The target is the Roadblock/LAMTOR2 domain-containing protein from archaeon MnTg01.

Target sequence: MKCETLVDKILDSDHHVRFAAIFDMSGNVKASKERKGIVRMVSSDKTKEWASLAVNAWKHREQLYPMIGEGQYVLAVYKNLKRITMPVGKDHLIYVTFDNDGGQEDIIRAVQNQKPGFGVPGLE

Starting minibinder sequence: MTKKEQEALEKEYISVLKELEKRMSKEQVKKAQEYLDKFDAVGDNMAMRILVLIDLLEYLQDVAVFSDDPEVKAKVKEIDEIVTRML

Computed backbone of the complex, before any changes:
Amino acid sequence: MKCETLVDKILDSDHHVRFAAIFDMSGNVKASKERKGIVRMVSSDKTKEWASLAVNAWKHREQLYPMIGEGQYVLAVYKNLKRITMPVGKDHLIYVTFDNDGGQEDIIRAVQNQKPGFGVPGLE
Amino acid sequence: MTKKEQEALEKEYISVLKELEKRMSKEQVKKAQEYLDKFDAVGDNMAMRILVLIDLLEYLQDVAVFSDDPEVKAKVKEIDEIVTRML
């Protein structure tokens, strides 16, 4: 599965999703897309800076895996926005923002159903 | 790393955070305090304490991305370096 296809599937899975992106673990943006009609809140330069910092946070968490197990996702809740970050295999990070009234459990399940896994092609 | 070494780094982290908070909005400071409350609630689990500080660092990095204040960016970078020393 191509990263752009995964981004499209995530955006199509729930109308509360505002933005979806796939980063590699070197901090490169492999794909990103806003929901149709949403004004881009972040410039492309800030998106790259954002990707690098999000990947860095997950690299820090990975150092704790021998003690606490592998991370599944992180949910960040703000007044007007929610964000999920979620590893995909060893080499990619899913980054999704959605409206505050969006159900995180439903969005997490929708994202997990789109991930490469048993019977689903891996990311390219 | 010993418990005492980690506690010293945690104090250093919080000291830098308190200076950083002088340049943050009231809403941002309140959000940072929510993480510090979680940090205090963890107790003696050294790995879980670091995990909460990583989560707070990620929030502070969000603040820095959207700030035009170079001191905010510098303080958040300093906090990242402290976390790296814990790990």

All structures and binding effects described here are computed, not measured.

## Candidate 1: Val83Ile

Binder Val83, in helix 4, rests against the target's His60. With isoleucine here, predicted binding is improved, and the candidate becomes the running best. Ile83 keeps the His60 contact, and its extra carbon may fill the space beside the ring more fully. Elsewhere, binder Lys31 meets target Tyr78 and binder Glu58 hydrogen-bonds to target Tyr95, while binder Phe66 loses contact with target Trp50.

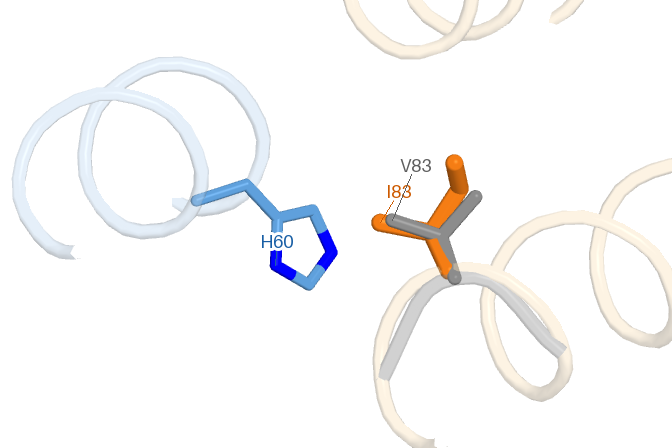
Val83Ile beside target His60, with the old side chain in gray, the new one in orange and the target in blue. Here and below, any dashes link polar atoms that lie close in one sampled model; some don't hold up in repeat predictions, and the text doesn't count them.

## Candidate 2: Tyr59Trp

Binder Tyr59, in helix 3, lies against Tyr78 on a target strand. Tryptophan is predicted to bind worse, so tyrosine stays. Trp59 still touches Tyr78 and finds no new partner. The larger ring may fit less comfortably, but the contacts do not explain the loss.

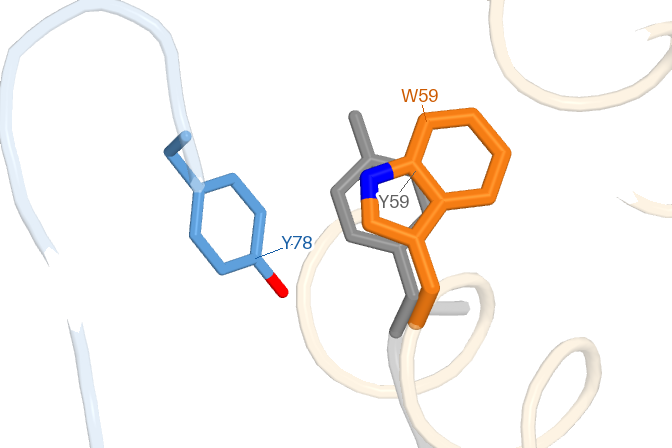
Tyr59Trp with target Tyr78.

## Candidate 3: Glu27Phe

Binder Glu27, in helix 2, only grazes the target's Lys79. Predicted affinity is lower with phenylalanine, and the mutation is dropped. Phe27 makes fuller contact with Lys79, and binder Phe66 regains target Trp50. However, the binder loses its Lys31 contact with target Tyr78 and the hydrogen bonds from Glu58 and Asp62 to target Tyr95 and Trp50. Removing a negative charge near a lysine may also be unfavorable.

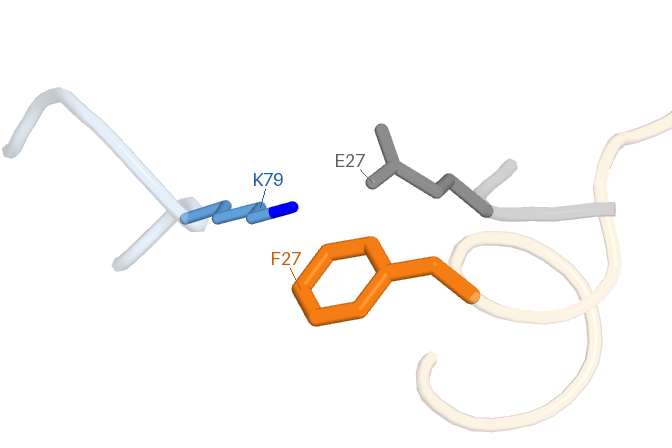
Glu27Phe with target Lys79.

## Candidate 4: Glu58Gln

Binder Glu58, in helix 3, touches the target's Ala57, forms a salt bridge with Arg61 and hydrogen-bonds to Tyr95. The change to glutamine is predicted to be harmful and is not kept. Gln58 retains the Ala57 contact, but the Tyr95 bond disappears and the salt bridge becomes a neutral hydrogen bond. Because the two side chains are nearly the same size, the missing charge is the likely cause.

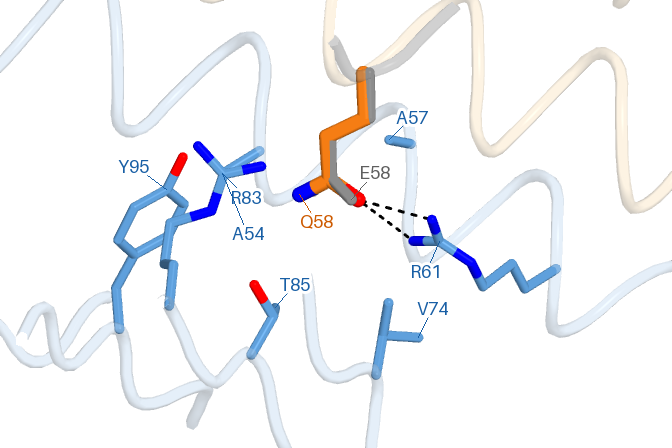
Glu58Gln among target residues including Ala57, Arg61, Arg83 and Tyr95.

## Candidate 5: Val65Gln

Binder Val65, in helix 3, sits against the target's Lys46, Glu49 and Trp50, and its backbone hydrogen-bonds to Lys46. Predicted binding is sharply reduced with glutamine, so valine remains. Gln65 still reaches Glu49 and Trp50 but loses Lys46 entirely, and binder Lys31, Glu58 and Asp62 lose the same interactions as in candidate 3. A compact, nonpolar side chain probably lets the helix approach closely enough for the backbone bond.

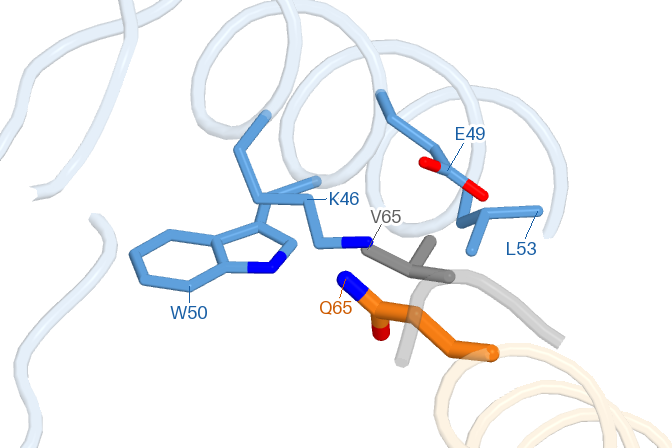
Val65Gln with target Lys46, Glu49, Trp50 and Leu53.

## Candidate 6: Tyr35Glu/Asp80Tyr/Leu87Arg

Binder Tyr35, in helix 2, has no consistent target contact. Asp80, in helix 4, hydrogen-bonds to the target's Asn56 and His60, and the terminal Leu87 covers the target's His60, Gln63 and Leu64. The combination is predicted to bind far worse and is rejected. No reliable bound arrangement emerges, so new contacts cannot be assigned. Removing the aspartate and placing a charge beside Leu64 are both plausible causes.

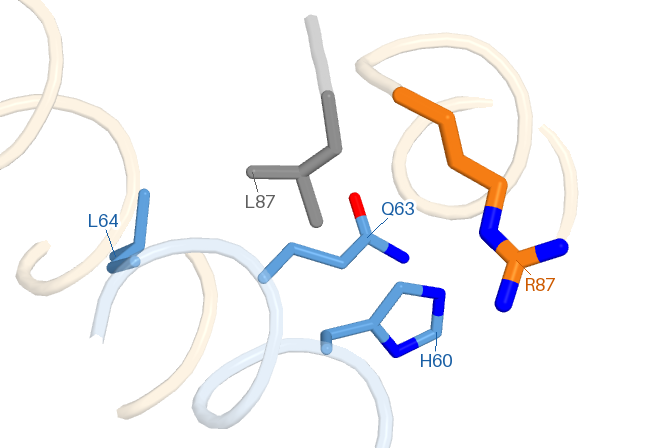
Leu87Arg with target His60, Gln63 and Leu64.

## Candidate 7: Tyr35Val/Ala47Asp/Asp80Tyr

Binder Tyr35 and Asp80 change again, this time with Ala47, which touches the target's Met67 from helix 3. Predicted affinity is much lower, and the running best stands. The binder's placement is again uncertain. An aspartate would be poorly suited to the nonpolar surface around Met67, although Asp80Tyr, shared with the previous candidate, could also be responsible.

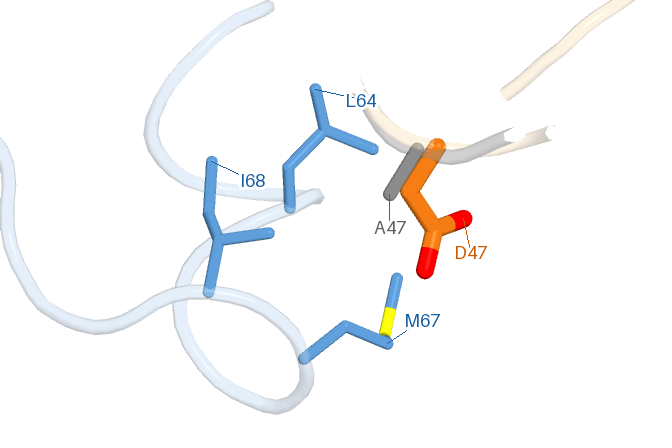
Ala47Asp with target Leu64, Met67 and Ile68.

## Candidate 8: Leu51Tyr/Glu58Leu/Ile83Tyr

Binder Leu51, in helix 3, lies against the target's Arg61 and Leu64. Glu58 pairs with that same arginine, and Ile83 touches the target's His60. Together these mutations are predicted to be very harmful, and none is retained. The modelled complex is too uncertain to interpret. Leucine cannot form the salt bridge, and the tyrosines may crowd the target helix, but these effects cannot be separated.

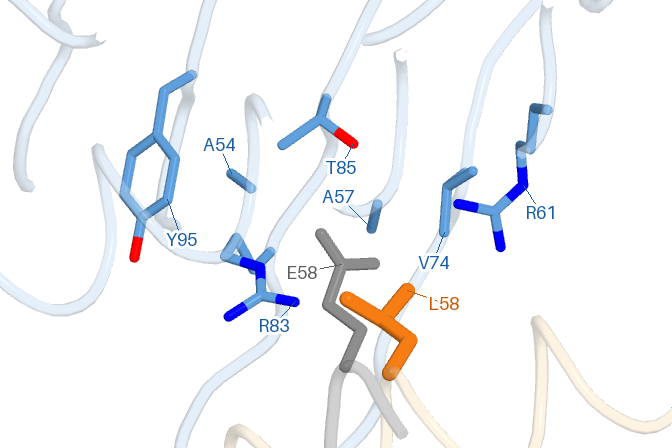
Glu58Leu among target residues including Ala57, Arg61, Arg83 and Tyr95.

## Candidate 9: Asp80Thr

Here binder Asp80, the hydrogen-bond partner of the target's Asn56 and His60, changes alone. Predicted binding is greatly reduced, so aspartate is retained. Thr80 only brushes those residues, and binder Glu58 loses its bond to target Tyr95. A new hydrogen bond from binder Thr84 to His60 and a restored contact between binder Phe66 and target Trp50 do not compensate. Threonine probably lacks the reach and charge to replace the carboxylate.

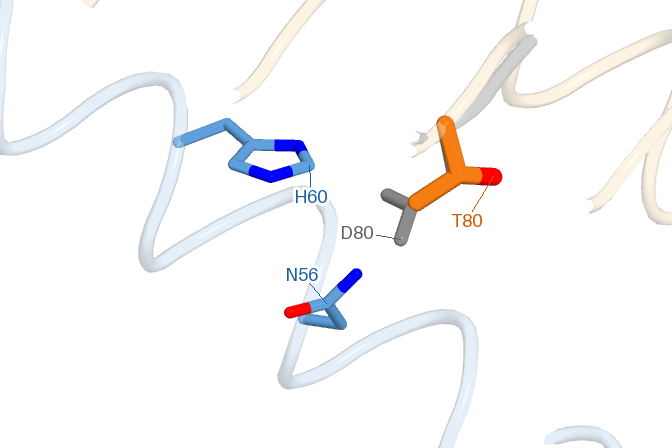
Asp80Thr with target Asn56 and His60.

## Candidate 10: Glu58Tyr/Asp80Glu/Leu87Pro

These mutations replace the binder's Glu58 salt bridge to target Arg61, the Asp80 side chain bonded to target Asn56 and His60, and the Leu87 that covers target Leu64. The candidate is predicted to bind much worse and is discarded. It has no dependable bound structure. Glu80 preserves the charge with a longer reach, but the accompanying changes prevent any conclusion about whether glutamate alone would serve.

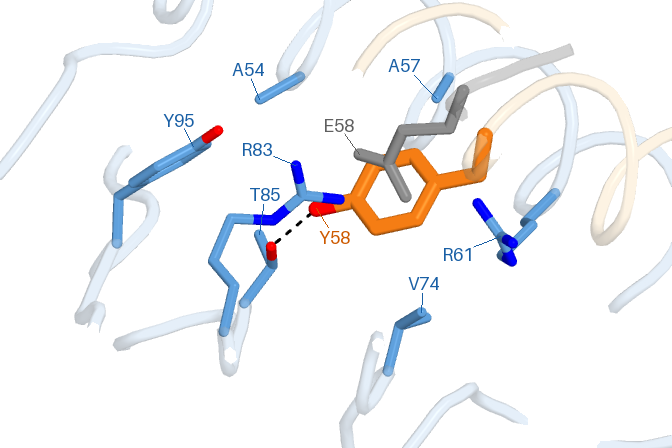
Glu58Tyr among target residues including Ala57, Arg61, Arg83 and Tyr95.

## Candidate 11: Lys30Ala

Binder Lys30, in helix 2, makes no lasting contact with the target. Predicted binding is essentially unchanged with alanine, and the running best keeps its lysine. Ala30 also stays clear of the target. The hydrogen bond between binder Glu58 and target Tyr95 disappears without an evident penalty, which suggests that it matters little.

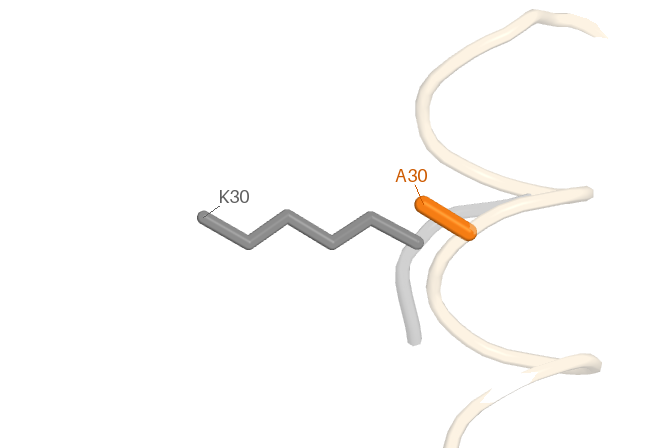
Lys30Ala, with no target residue near enough to be drawn.

## Candidate 12: Phe39Leu/Leu56Asn/Gln61Tyr

Binder Phe39, in helix 2, and Leu56, in helix 3, have no regular target contacts, while Gln61, also in helix 3, touches the target's Leu53. Predicted affinity is higher, and this candidate becomes the running best with all three mutations.

Tyr61 spans the target's Leu53 and Ala57 and hydrogen-bonds to the target's Asn56. Binder Glu58 and Asp62 now also lie against target Trp50, although Glu58 loses its bond to target Tyr95. The ring's broader nonpolar contact is a plausible source of the gain. The other two new residues remain off the interface, but indirect contributions from them cannot be excluded.

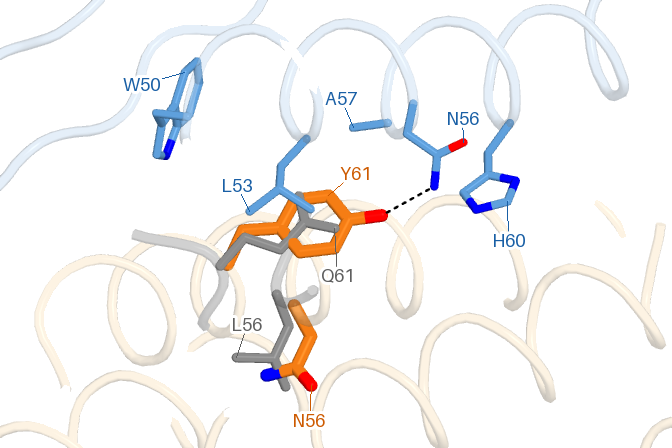
Gln61Tyr and Leu56Asn with target Trp50, Leu53, Asn56, Ala57 and His60.

## Candidate 13: Ile50Val/Leu57Phe/Tyr61Trp

In binder helix 3, Ile50 contacts the target's Leu64, Leu57 skims His60, and Tyr61 engages Leu53, Asn56 and Ala57. This set is predicted to be strongly harmful and is not adopted. Val50 keeps Leu64, and Phe57 presses against the target's Ala57 and His60, but Trp61 retains only Leu53. Binder Glu58 and Asp62 also lose their close packing with target Trp50. The enlarged side chains may compete for space, though no single mutation can be blamed.

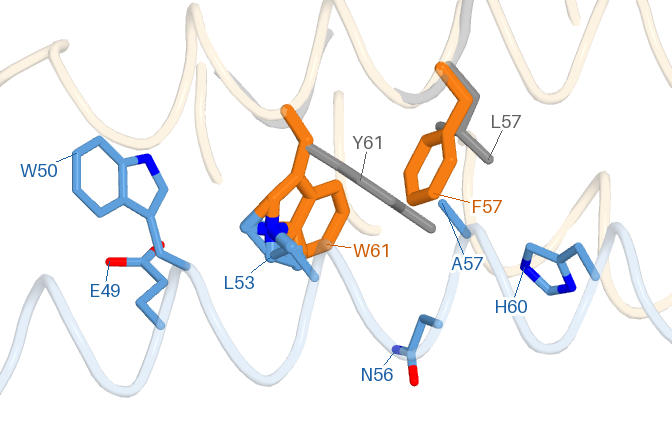
Tyr61Trp and Leu57Phe with target residues including Trp50, Leu53, Asn56, Ala57 and His60.

## Candidate 14: Leu57Gln

Binder Leu57, which makes only marginal contact with the target's His60, now changes alone. The glutamine variant is predicted to bind worse, so leucine stays. Gln57 and binder Thr84 both form hydrogen bonds to His60, while binder Asp80 loses its own. The new partners appear to displace a more valuable interaction, consistent with the result for Asp80Thr.

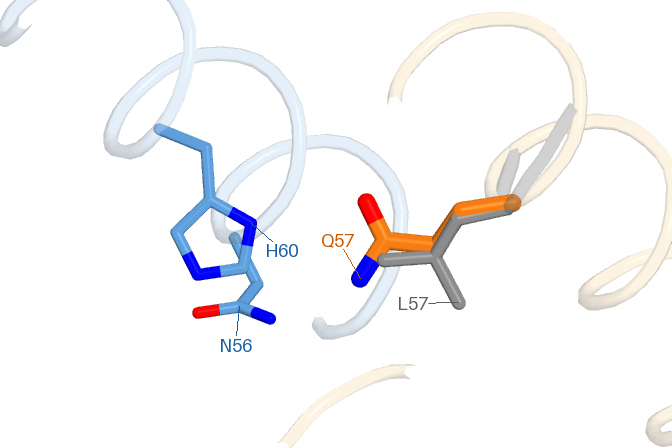
Leu57Gln with target Asn56 and His60.

## Candidate 15: Glu58Ser/Tyr59Phe/Tyr61Val

Binder Glu58 contacts the target's Trp50, Ala57 and Arg61, Tyr59 lies against Tyr78, and Tyr61 covers Leu53 and Ala57 while bonding to Asn56. Predicted binding is markedly reduced, leaving the running best in place.

Ser58 hydrogen-bonds to target Arg61 and, through its backbone, to target Arg83. Phe59 keeps Tyr78, and Val61 touches the target's Leu53 and Ala54. Binder Asp62 and Phe66 gain contacts, but Lys31, Ile50 and Leu51 lose theirs with target Val77, Leu64 and Arg61, respectively. Losing the salt bridge and the ring at position 61 may together shift the binder.

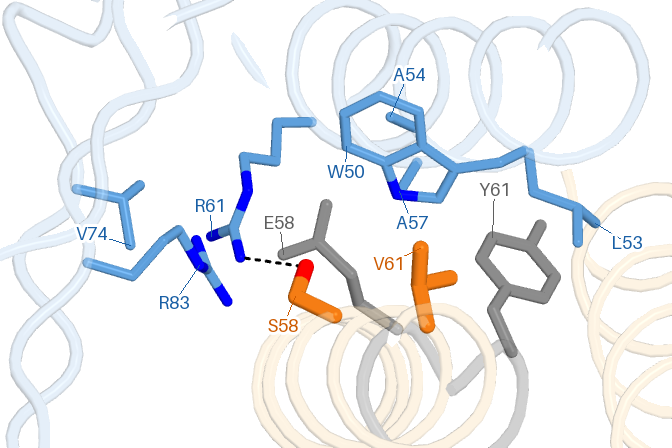
Glu58Ser and Tyr61Val with target residues including Leu53, Ala54, Ala57, Arg61 and Arg83.

## Candidate 16: Tyr61Phe

This mutation removes only the hydroxyl of binder Tyr61, which bonds to the target's Asn56. It is predicted to be harmless but offers no clear gain, so tyrosine is kept. Phe61 loses the hydrogen bond while still covering the target's Leu53 and Ala57. The ring therefore seems to matter more than the hydroxyl.

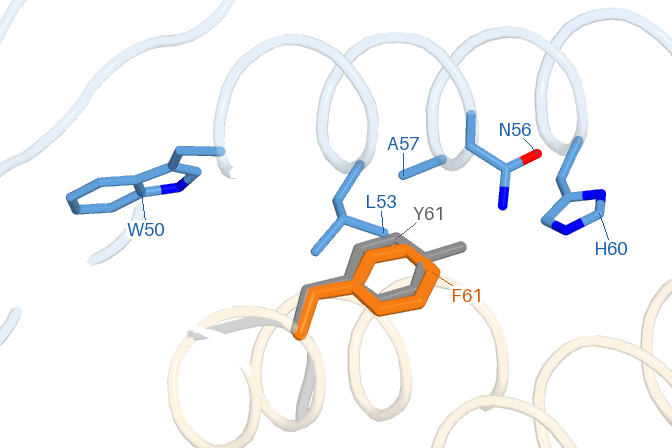
Tyr61Phe with target Trp50, Leu53, Asn56, Ala57 and His60.

## Final design and the target's preferences

Candidate 12 is the best design overall. It carries Phe39Leu/Leu56Asn/Gln61Tyr/Val83Ile, has a confidently modelled interface and is predicted to bind far better than the starting design.

Final sequence: MTKKEQEALEKEYISVLKELEKRMSKEQVKKAQEYLDKLDAVGDNMAMRILVLIDNLEYLYDVAVFSDDPEVKAKVKEIDEIITRML

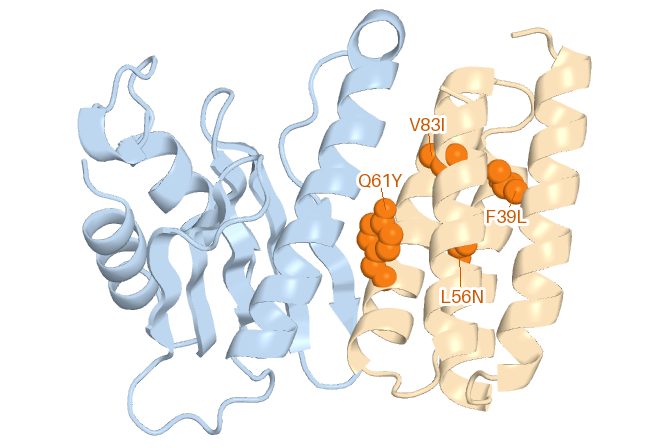
The final complex, with the target in pale blue, the binder in pale orange and side chains that differ from the start as orange spheres.

Binder helix 3 carries most of the interface, supported by helix 4. The predictions favor a negative charge at binder position 58, facing target Arg61, and aspartate at 80, facing target Asn56 and His60. They also favor compact valine at 65 beside target Trp50, isoleucine over valine at 83, and tyrosine over tryptophan at 59. Either tyrosine or phenylalanine suits position 61, over target Leu53 and Ala57.

Other contacts persist in the final model without having been tested individually. Nonpolar binder residues Ala47, Ile50, Leu51, Ile54 and Leu87 cover the target surface from His60 to Ile68. Binder Asp55 and Asp62 pair with target Arg61 and Arg83, and binder Lys31 bonds to the backbone of target Val77.

The predictions disfavor neutralizing binder Glu58 or Asp80, placing a long polar side chain at 65, or introducing a rival hydrogen-bond partner for target His60 at 57. Added aromatic bulk is not generally rewarded, and new contacts appear to help only when the established ones survive.